# Designing a minibinder against 5-formyltetrahydrofolate cyclo-ligase

Target, 5-formyltetrahydrofolate cyclo-ligase from Lactobacillaceae: MNENKKLVRKQFISRIQNLVPEDKLRQEATLVTKLTQQKAWQMAKVIAVTMSQGFELNTMSLIKAAQAASKVVVIPRTLPKRQMEFVELNSATKFEKSAFGIQEPVNGQVYLPTDIDLIIVPGVAFTPNGHRLGFGGGYYDRYLARYKGQTISLALSAQVADEEAWPHESFDIDVQQVLTCLDK

Starting binder: MLNLYEIYLIVMIYVDFEGEDFDEAERFLQEQAEKAKNAGDEELYEELQKMLAGLAKMREEDEEN

Predicted starting complex, target first:
Amino acid sequence: MNENKKLVRKQFISRIQNLVPEDKLRQEATLVTKLTQQKAWQMAKVIAVTMSQGFELNTMSLIKAAQAASKVVVIPRTLPKRQMEFVELNSATKFEKSAFGIQEPVNGQVYLPTDIDLIIVPGVAFTPNGHRLGFGGGYYDRYLARYKGQTISLALSAQVADEEAWPHESFDIDVQQVLTCLDK
Amino acid sequence: MLNLYEIYLIVMIYVDFEGEDFDEAERFLQEQAEKAKNAGDEELYEELQKMLAGLAKMREEDEEN
Repeated sequence: MNENKKLVRKQFISRIQNLVPEDKLRQEATLVTKLTQQKAWQMAKVIAVTMSQGFELNTMSLIKAAQAASKVVVIPRTLPKRQMEFVELNSATKFEKSAFGIQEPVNGQVYLPTDIDLIIVPGVAFTPNGHRLGFGGGYYDRYLARYKGQTISLALSAQVADEEAWPHESFDIDVQQVLTCLDK
Repeated sequence: MLNLYEIYLIVMIYVDFEGEDFDEAERFLQEQAEKAKNAGDEELYEELQKMLAGLAKMREEDEEN
């Protein structure tokens, strides 16, 4: 059962890694442009987003676009028992490596779920209807269960999946909108 | 050769909350650490040892009530 999701995650990670760099850059630019056209983005004063690494969709231009529009950007840090919280990203932010080697903020104002207008939700794969396959840690599923604001995911072509690509469980939290490069 | 973040993401797949397999995650990490050692990548090797310790701590936390 859960072997199917693990296999699908590995398959989609491989698909992302196999994207031609030029195509990935073009798609990232397109997705950021589409995001800034959304009402949820335009109305948001506080936006939660990851600081991407490696082969993931690069979030740096999205972060810069938010800051240029005078929005508050909050970024995640992990807590024990697969919890997480979001703290403000600004020029005073300091980072330290977690036990898992991930750079995490160690200072800054914590924003509660009710303070965050829009979360850009990461994942391995997405369906056009809003199903999300996460990386497995359960951090966003737990956080989103107590979050009532807007959610948007940005999907590279390699991350777009058919609706039945993996089993959808009742505890899996969908995103409200998935942006892709394929539609008009 | 996987980098540290790629290895981290794969570890998270193994310890999926719905079907945690800490033994598989540990085995994978040990394999990656051996590869780093054989390649002479001392920095990656040291980071993977830290990740093994973090994995053990995560296992302990998940087993607490």

Every structure and binding outcome here was predicted by computation, not measured.

## Trial 1: phenylalanine 17 to leucine, phenylalanine 22 to leucine, methionine 51 to arginine, glutamate 64 to aspartate

The binder's loop residue Phe17 rested against target Arg82 and shared a backbone hydrogen bond with Gly136. Phe22 in helix 2 grazed Arg82, while in helix 3, Met51 lay against Phe100 and Glu64 grazed Lys81. The variant was predicted to be strongly affinity-lowering, so the starting design remained the baseline. It could not be placed reliably. Putting a charge against Phe100 may have hurt, but no substitution was isolated.

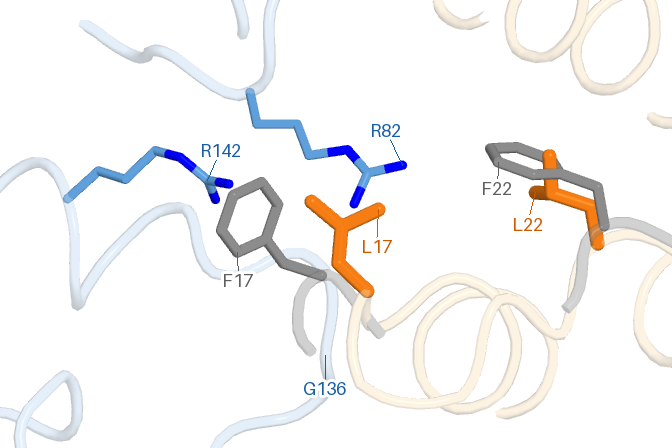
Phenylalanines 17 and 22 to leucine near target Arg82, Gly136 and Arg142, with old side chains gray, new ones orange and target residues blue. These views use one predicted model apiece and draw its polar contacts as dashes; some don't hold up in repeat predictions, and the text doesn't count them.

## Trial 2: leucine 9 to histidine, phenylalanine 22 to glutamate

Leu9 in binder helix 1 sat against target Phe55 and Phe135, and Phe22 brushed Arg82. With these substitutions, predicted affinity slipped, and the baseline stayed. His9 kept those aromatic neighbors and hydrogen-bonded to Glu56, while Glu22 formed a salt bridge with Arg82. However, binder Met12 left Phe100, and the Phe17 backbone bond and the bridge from Glu18 to target Lys5 disappeared. The new polar contacts apparently did not repay those losses.

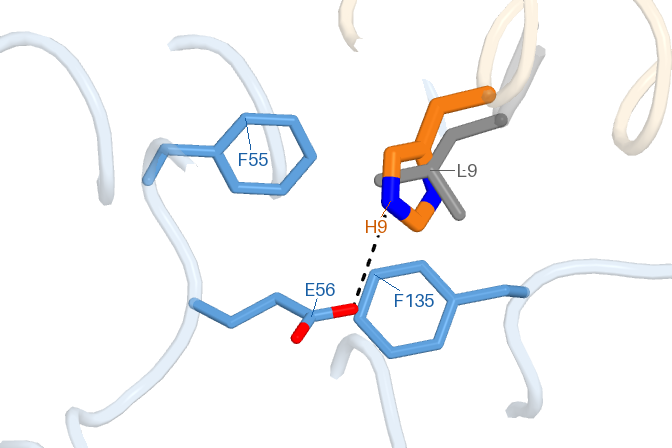
Leucine 9 to histidine beside target Phe55, Glu56 and Phe135.

## Trial 3: glutamate 18 to aspartate, glycine 19 to serine

In the binder loop, Glu18 bridged to target Lys5 and touched Phe171, but lay near the like-charged Asp172. The backbone of Gly19 hydrogen-bonded to Lys6. The pair raised predicted affinity and became the baseline. Asp18 kept Phe171 while losing both the bridge and the close approach to Asp172, and Ser19 only skimmed Asn2 and Lys6. Binder Met12 gained contact with Gly136 and a backbone bond to Gly137. Better seating against this glycine-rich target loop may have outweighed the polar contacts lost.

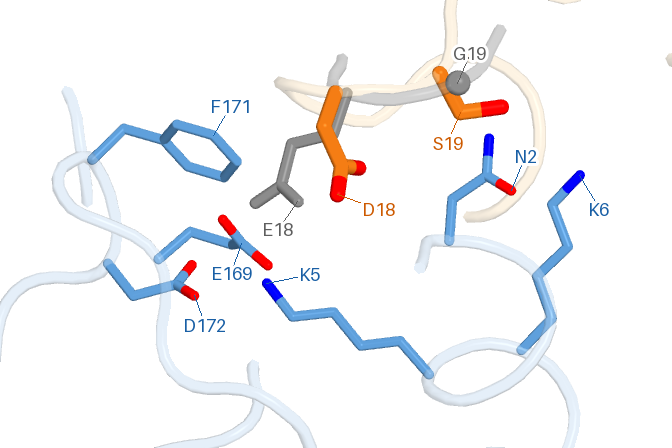
Glutamate 18 to aspartate and glycine 19 to serine near target Lys5, Lys6, Phe171 and Asp172.

## Trial 4: glutamate 6 to aspartate, serine 19 to asparagine, lysine 50 to histidine, aspartate 62 to isoleucine

Glu6 in binder helix 1 hydrogen-bonded to target Gln17, and Ser19 skimmed Asn2 and Lys6. In helix 3, Lys50 grazed Ala99 and Asp62 bridged to Arg82. The prediction flagged affinity as down, and the set was dropped. Asp6 and His50 bonded to the backbones of Phe55 and Ala99, respectively, and Asn19 remained marginal. Ile62 touched Arg82 without pairing its charge, and binder Tyr5 lost its Phe55 contact and Glu56 hydrogen bond. Either change could have contributed.

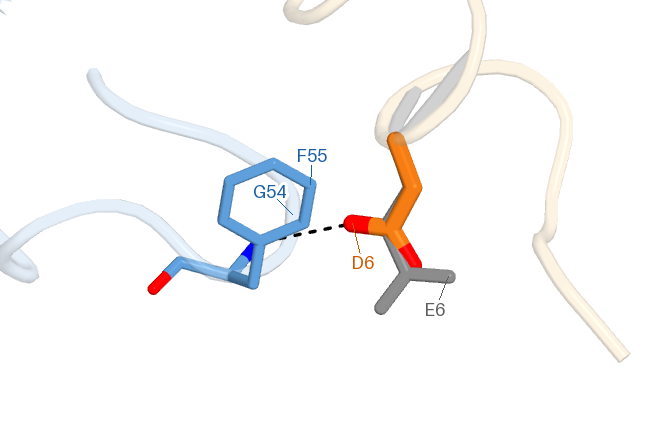
Glutamate 6 to aspartate near target Gly54 and Phe55, with the old binder laid onto the new pose.

## Trial 5: phenylalanine 17 to proline

Binder Phe17 now lay against target Gly138, Arg142 and Phe171. After this substitution, the binder was expected to bind more tightly, and it became the baseline. Pro17 nestled against Gly137 and Gly138. Proline restricts the backbone, so it may have held the loop in a shape suited to these glycines. The gain came even though binder Asp18 moved close to target Asp172.

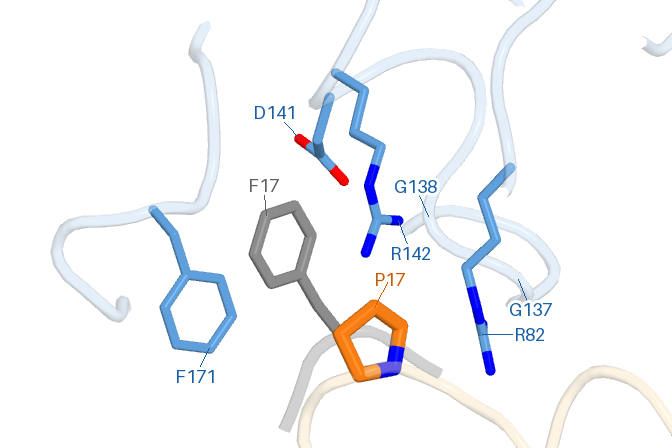
Phenylalanine 17 to proline near target Gly137, Gly138, Arg142 and Phe171.

## Trial 6: aspartate 16 to serine, lysine 50 to serine

Asp16 in the binder loop bridged to target Arg9 and touched Gly136, while Lys50 grazed Ala99. These substitutions yielded a binder predicted to be about equivalent to the baseline, which was retained. Ser16 kept Gly136, Ser50 bonded to the Ala99 backbone, and binder Met12 lost its hold on the glycine loop. Binder Asp18 took over the Arg9 bridge, probably compensating for the missing charge.

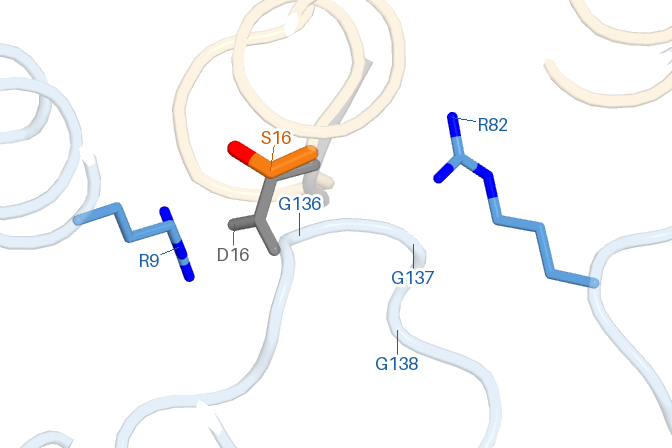
Aspartate 16 to serine near target Arg9 and Gly136.

## Trial 7: glutamate 6 to glutamine, tyrosine 14 to leucine, serine 19 to aspartate, leucine 55 to valine

Binder Glu6 bonded to target Gln17, Tyr14 in helix 1 grazed Lys6, Ser19 skimmed Asn2 and Lys6, and Leu55 in helix 3 brushed Phe100. The variant was classed as affinity-enhancing in the prediction, and all four substitutions entered the baseline. Asp19 lay against Asn2 and held Lys6 through a salt bridge and a backbone hydrogen bond. Val55 settled against Phe100, while Gln6 and Leu14 made only glancing contacts. Binder Pro17 and Glu20 also engaged Arg82. An acid suits the target's lysine-rich first helix, although its share of the gain is unknown.

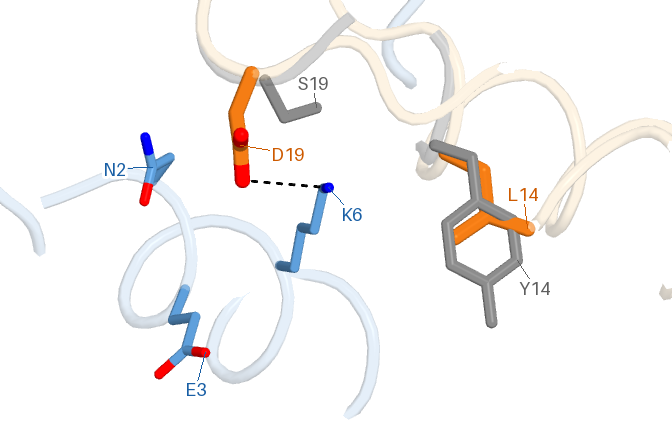
Serine 19 to aspartate and tyrosine 14 to leucine near target Asn2, Glu3 and Lys6.

## Trial 8: aspartate 16 to serine, lysine 50 to serine

In the updated baseline, binder Asp16 still bridged to target Arg9 and Lys50 still grazed Ala99. When the pair was substituted here, predicted affinity fell sharply, and the baseline stood. No dependable pose emerged. The same pair had been tolerated in trial 6, so its effect appeared to depend on the surrounding sequence.

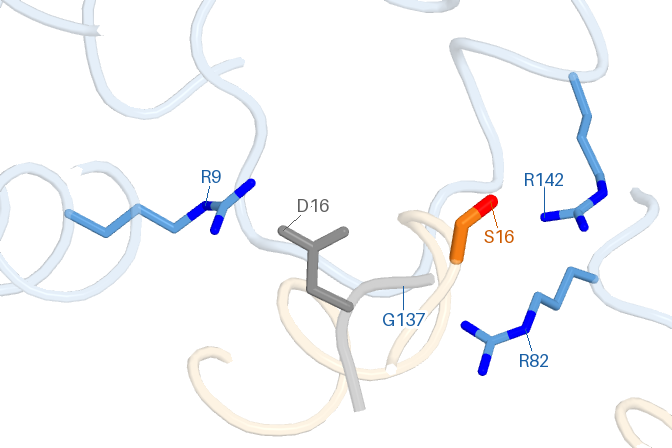
Aspartate 16 to serine near target Arg9, with the variant laid onto the earlier design's pose.

## Trial 9: isoleucine 13 to leucine, phenylalanine 22 to leucine, glycine 54 to glutamate, methionine 58 to isoleucine

Ile13 in binder helix 1 lay against target Lys6 and Arg9, and Phe22 brushed Arg82. In helix 3, Gly54 skimmed Ala99 and Phe100, while Met58 contacted Arg82 and Phe100. The set greatly lowered predicted affinity and was discarded. Its placement was uncertain. Glutamate may have crowded the space that glycine left beside Phe100, but the other substitutions could also have been responsible.

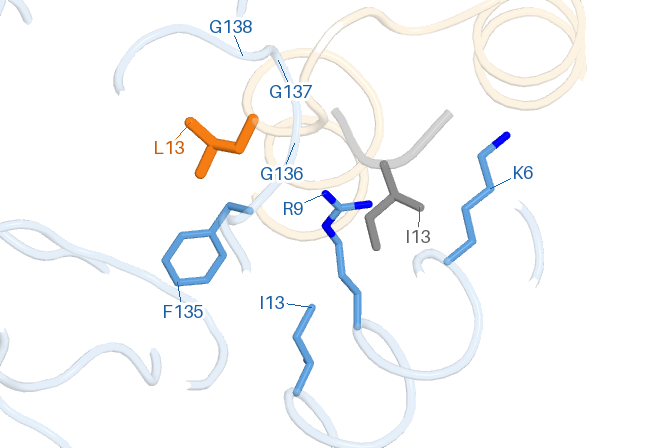
Isoleucine 13 to leucine near target Lys6 and Arg9, with the variant laid onto the earlier design's pose.

## Trial 10: aspartate 16 to serine

This trial changed only binder Asp16, the partner of target Arg9. The prediction marked affinity as steeply down, leaving the baseline in place. Ser16 merely brushed Gly136, while binder Asp18 lost Phe171 and did not take over Arg9. Leaving that arginine without an acidic partner was the likely cost.

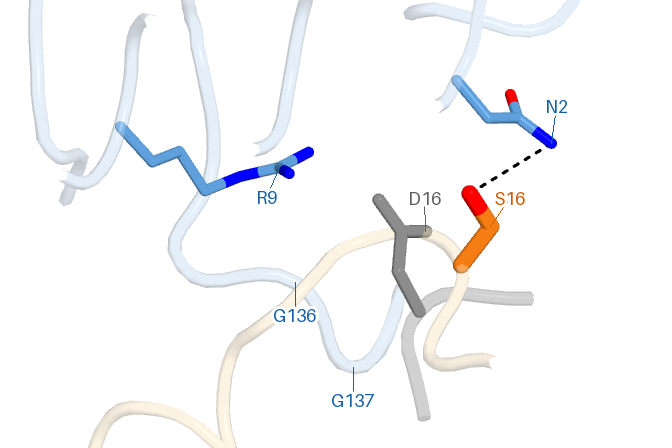
Aspartate 16 to serine near target Arg9, Gly136 and Gly137.

## Trial 11: aspartate 16 to serine, methionine 58 to leucine

Binder Asp16 paired with target Arg9, and Met58 touched Arg82 and Phe100. After these substitutions, the binder was expected to bind far more loosely, and neither was kept. The model found no convincing arrangement. Since Ser16 alone had produced a large drop, little could be concluded about Leu58.

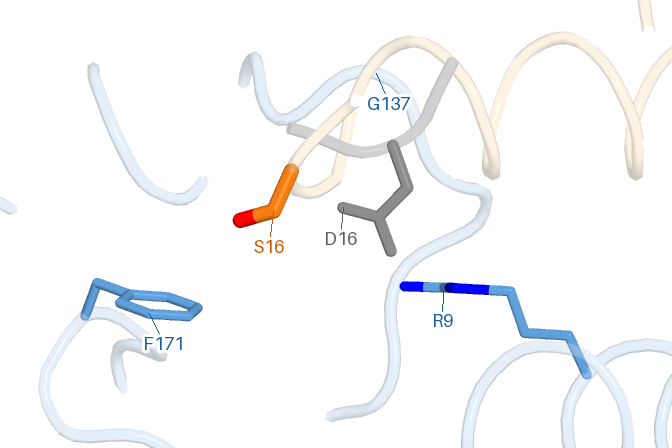
Aspartate 16 to serine near target Arg9 and Gly137, with the variant laid onto the earlier design's pose.

## Trial 12: isoleucine 10 to aspartate

Ile10 in binder helix 1 had no consistent target contact. The substitution yielded a binder modelled as roughly equal to the baseline, which stayed. Asp10 just reached target Lys10 without forming a salt bridge, and binder Tyr5 lost its packing against Glu56. The position seemed peripheral enough to accept a charge.

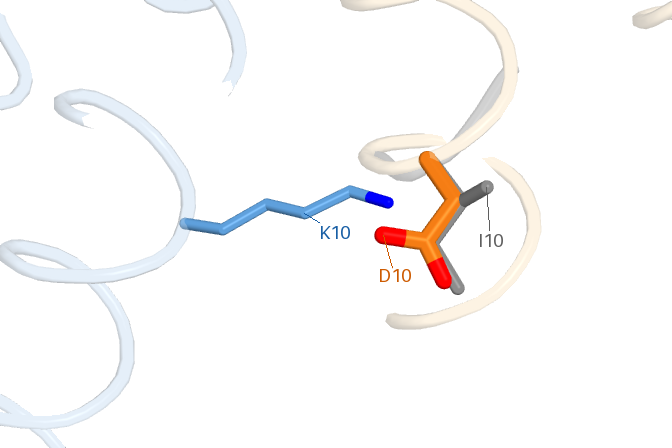
Isoleucine 10 to aspartate near target Lys10.

## Trial 13: arginine 27 to lysine

Arg27 in binder helix 2 made no lasting contact with the target. The variant was predicted to be affinity-preserving, and the baseline was unchanged. Lys27 also stayed clear, so exchanging positive side chains there presumably mattered little.

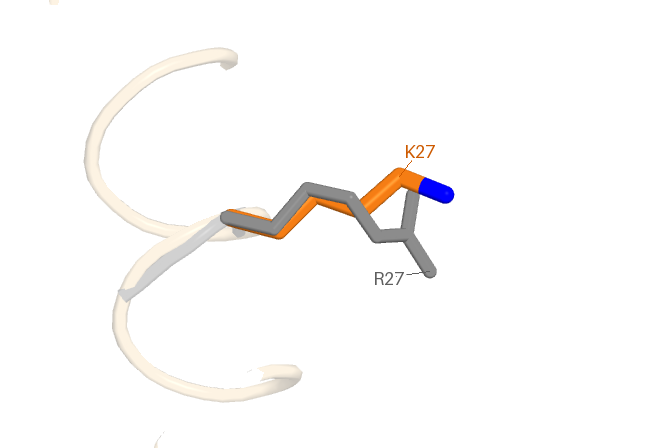
Arginine 27 to lysine, with no target residue close enough to be drawn.

## Trial 14: lysine 50 to leucine

Binder Lys50 made only a glancing contact with target Ala99. With leucine there, predicted affinity dropped steeply, and the baseline held. Leu50 also grazed Ala99, but binder Met51 lost its backbone bond to that residue and Val55 lost Phe100. The substitution may have unseated helix 3, though the contacts did not reveal how.

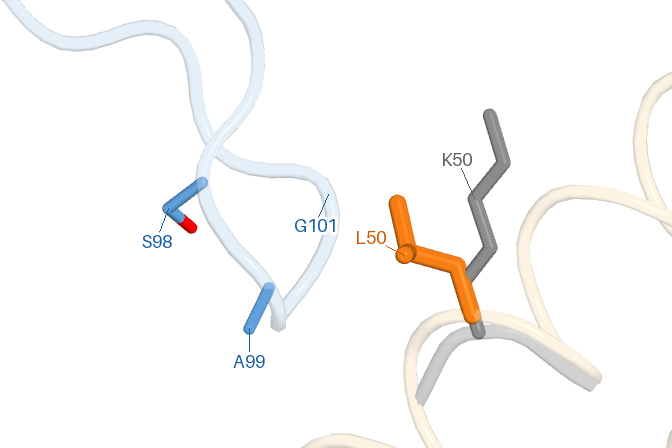
Lysine 50 to leucine near target Ser98, Ala99 and Gly101.

## Trial 15: methionine 12 to leucine, valine 15 to alanine, aspartate 16 to proline, aspartate 18 to arginine

Binder Met12 contacted target Phe100, Gly136 and Gly137, and the Val15 backbone bonded to Arg82. Asp16 bridged to Arg9, while Asp18 bridged to Lys5 and touched Phe171, near Asp172. Together the substitutions cut predicted affinity severely and were dropped. No reliable complex was obtained. Removing both acids and adding a positive charge near Lys5 and Arg9 was a plausible cause, though not a separable one.

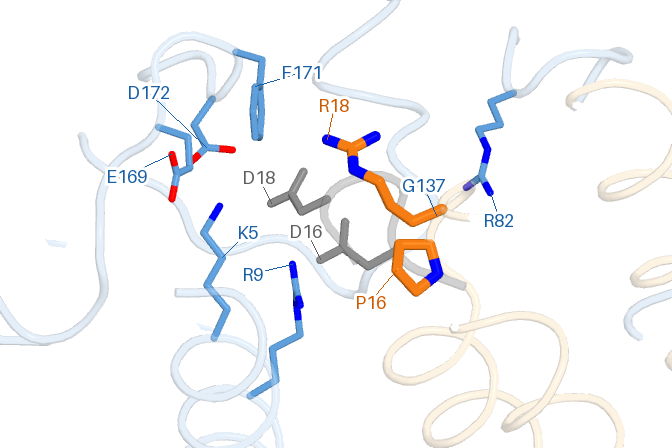
Aspartate 18 to arginine and aspartate 16 to proline near target Lys5, Arg9 and Asp172, with the variant laid onto the earlier design's pose.

## Trial 16: isoleucine 10 to aspartate, aspartate 16 to serine

Binder Ile10 lacked a regular partner, and Asp16 paired with target Arg9. Predicted affinity registered as essentially flat, and the baseline remained. Asp10 grazed Lys10, Ser16 rested against Gly136, and binder Asp18 bridged to Arg9, as in trial 6. Asp10 thus offset the cost of Ser16 alone, by an unclear route. Both tolerated Ser16 variants kept Arg9 paired, suggesting that the bridge mattered more than which residue supplied it.

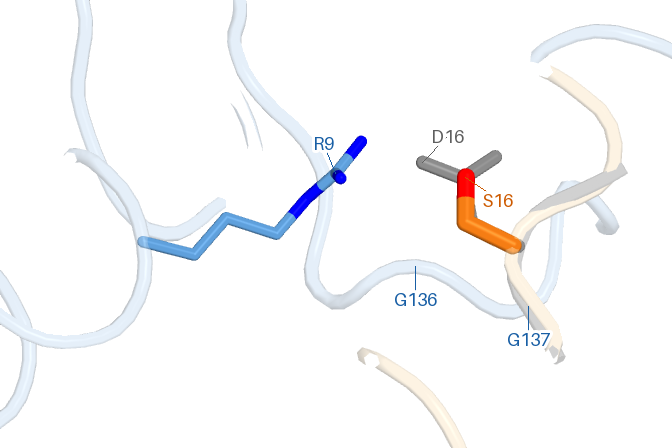
Aspartate 16 to serine beside target Arg9, Gly136 and Gly137.

## Trial 17: tyrosine 5 to tryptophan, tyrosine 8 to aspartate, isoleucine 13 to valine, valine 15 to alanine

In binder helix 1, Tyr5 lay against target Gln53 through Glu56 and Ile102, hydrogen-bonding to Glu56. Tyr8 covered Phe100 and Ile102, Ile13 touched Lys6 and Arg9, and Val15 bonded to Arg82 through its backbone. After these substitutions, much looser binding was expected, and the baseline was kept. The pose was unresolved. Aspartate would poorly suit the hydrophobic surface under Tyr8, but blame could not be apportioned.

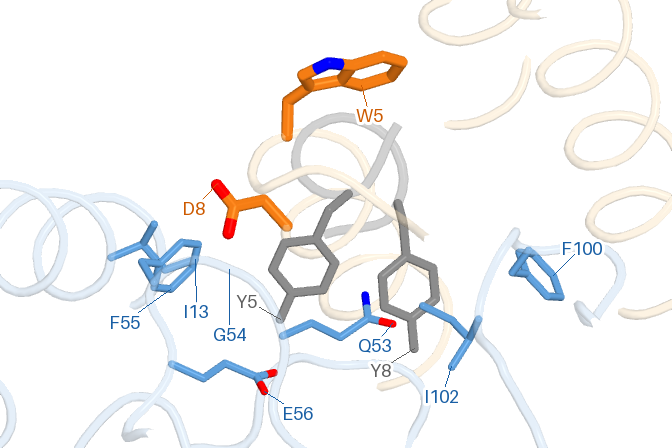
Tyrosine 5 to tryptophan and tyrosine 8 to aspartate near target Glu56, Phe100 and Ile102, with the variant laid onto the earlier design's pose.

## Trial 18: tyrosine 5 to arginine

Binder Tyr5 combined packing against the target's Gln53 to Glu56 loop and Ile102 with a hydrogen bond to Glu56. Arginine yielded a far looser binder in the prediction and was not adopted. No trustworthy pose was found. Although arginine could in principle pair with Glu56, it probably could not replace the ring's fit against Phe55 and Ile102.

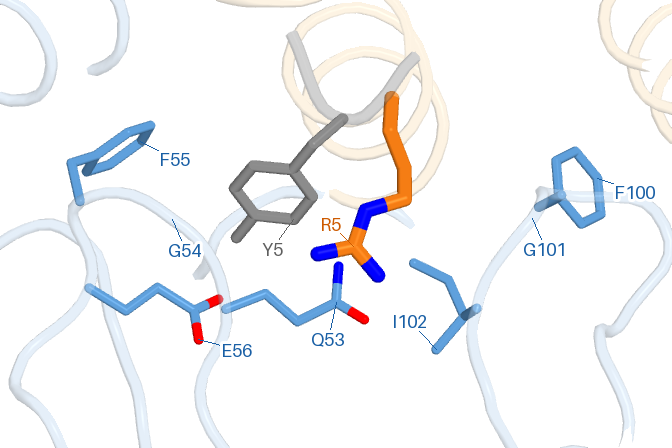
Tyrosine 5 to arginine near target Phe55, Glu56 and Ile102, with the variant laid onto the earlier design's pose.

## The final design and what the target wants

The best design came from trial 7 and carried Gln6, Leu14, Pro17, Asp18, Asp19 and Val55. It was predicted to bind far better than the start, with a confidently modelled interface.

Final binder: MLNLYQIYLIVMILVDPDDEDFDEAERFLQEQAEKAKNAGDEELYEELQKMLAGVAKMREEDEEN

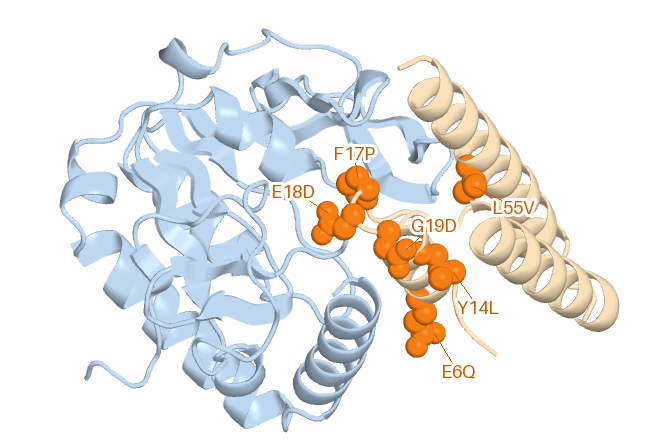
The final complex, with the target pale blue, the binder pale orange and side chains that differ from the start as orange spheres.

The predictions favored aromatic and hydrophobic side chains over target Phe55, Phe100, Ile102 and Phe135. Binder Tyr5, Tyr8, Leu9 and Met12 supplied these from helix 1, with Met51, Val55 and Met58 also covering Phe100. Only Tyr5 among them was tested alone.

In the binder loop, the predictions favored proline at 17 against the target's glycines, flanked by acids: Asp16 for Arg9, Asp18 for Lys5, Asp19 for Lys6 and Glu20 for Arg82. Binder Glu47, Asp62 and Glu64 added modelled bridges to Lys97, Arg82 and Lys81. Positions 10 and 27 tolerated the changes tried.

The predictions argued against arginine at binder position 5, leucine at 50 and leaving target Arg9 without an acidic partner. Less directly, they discouraged putting polar or charged side chains against the target's hydrophobic surface.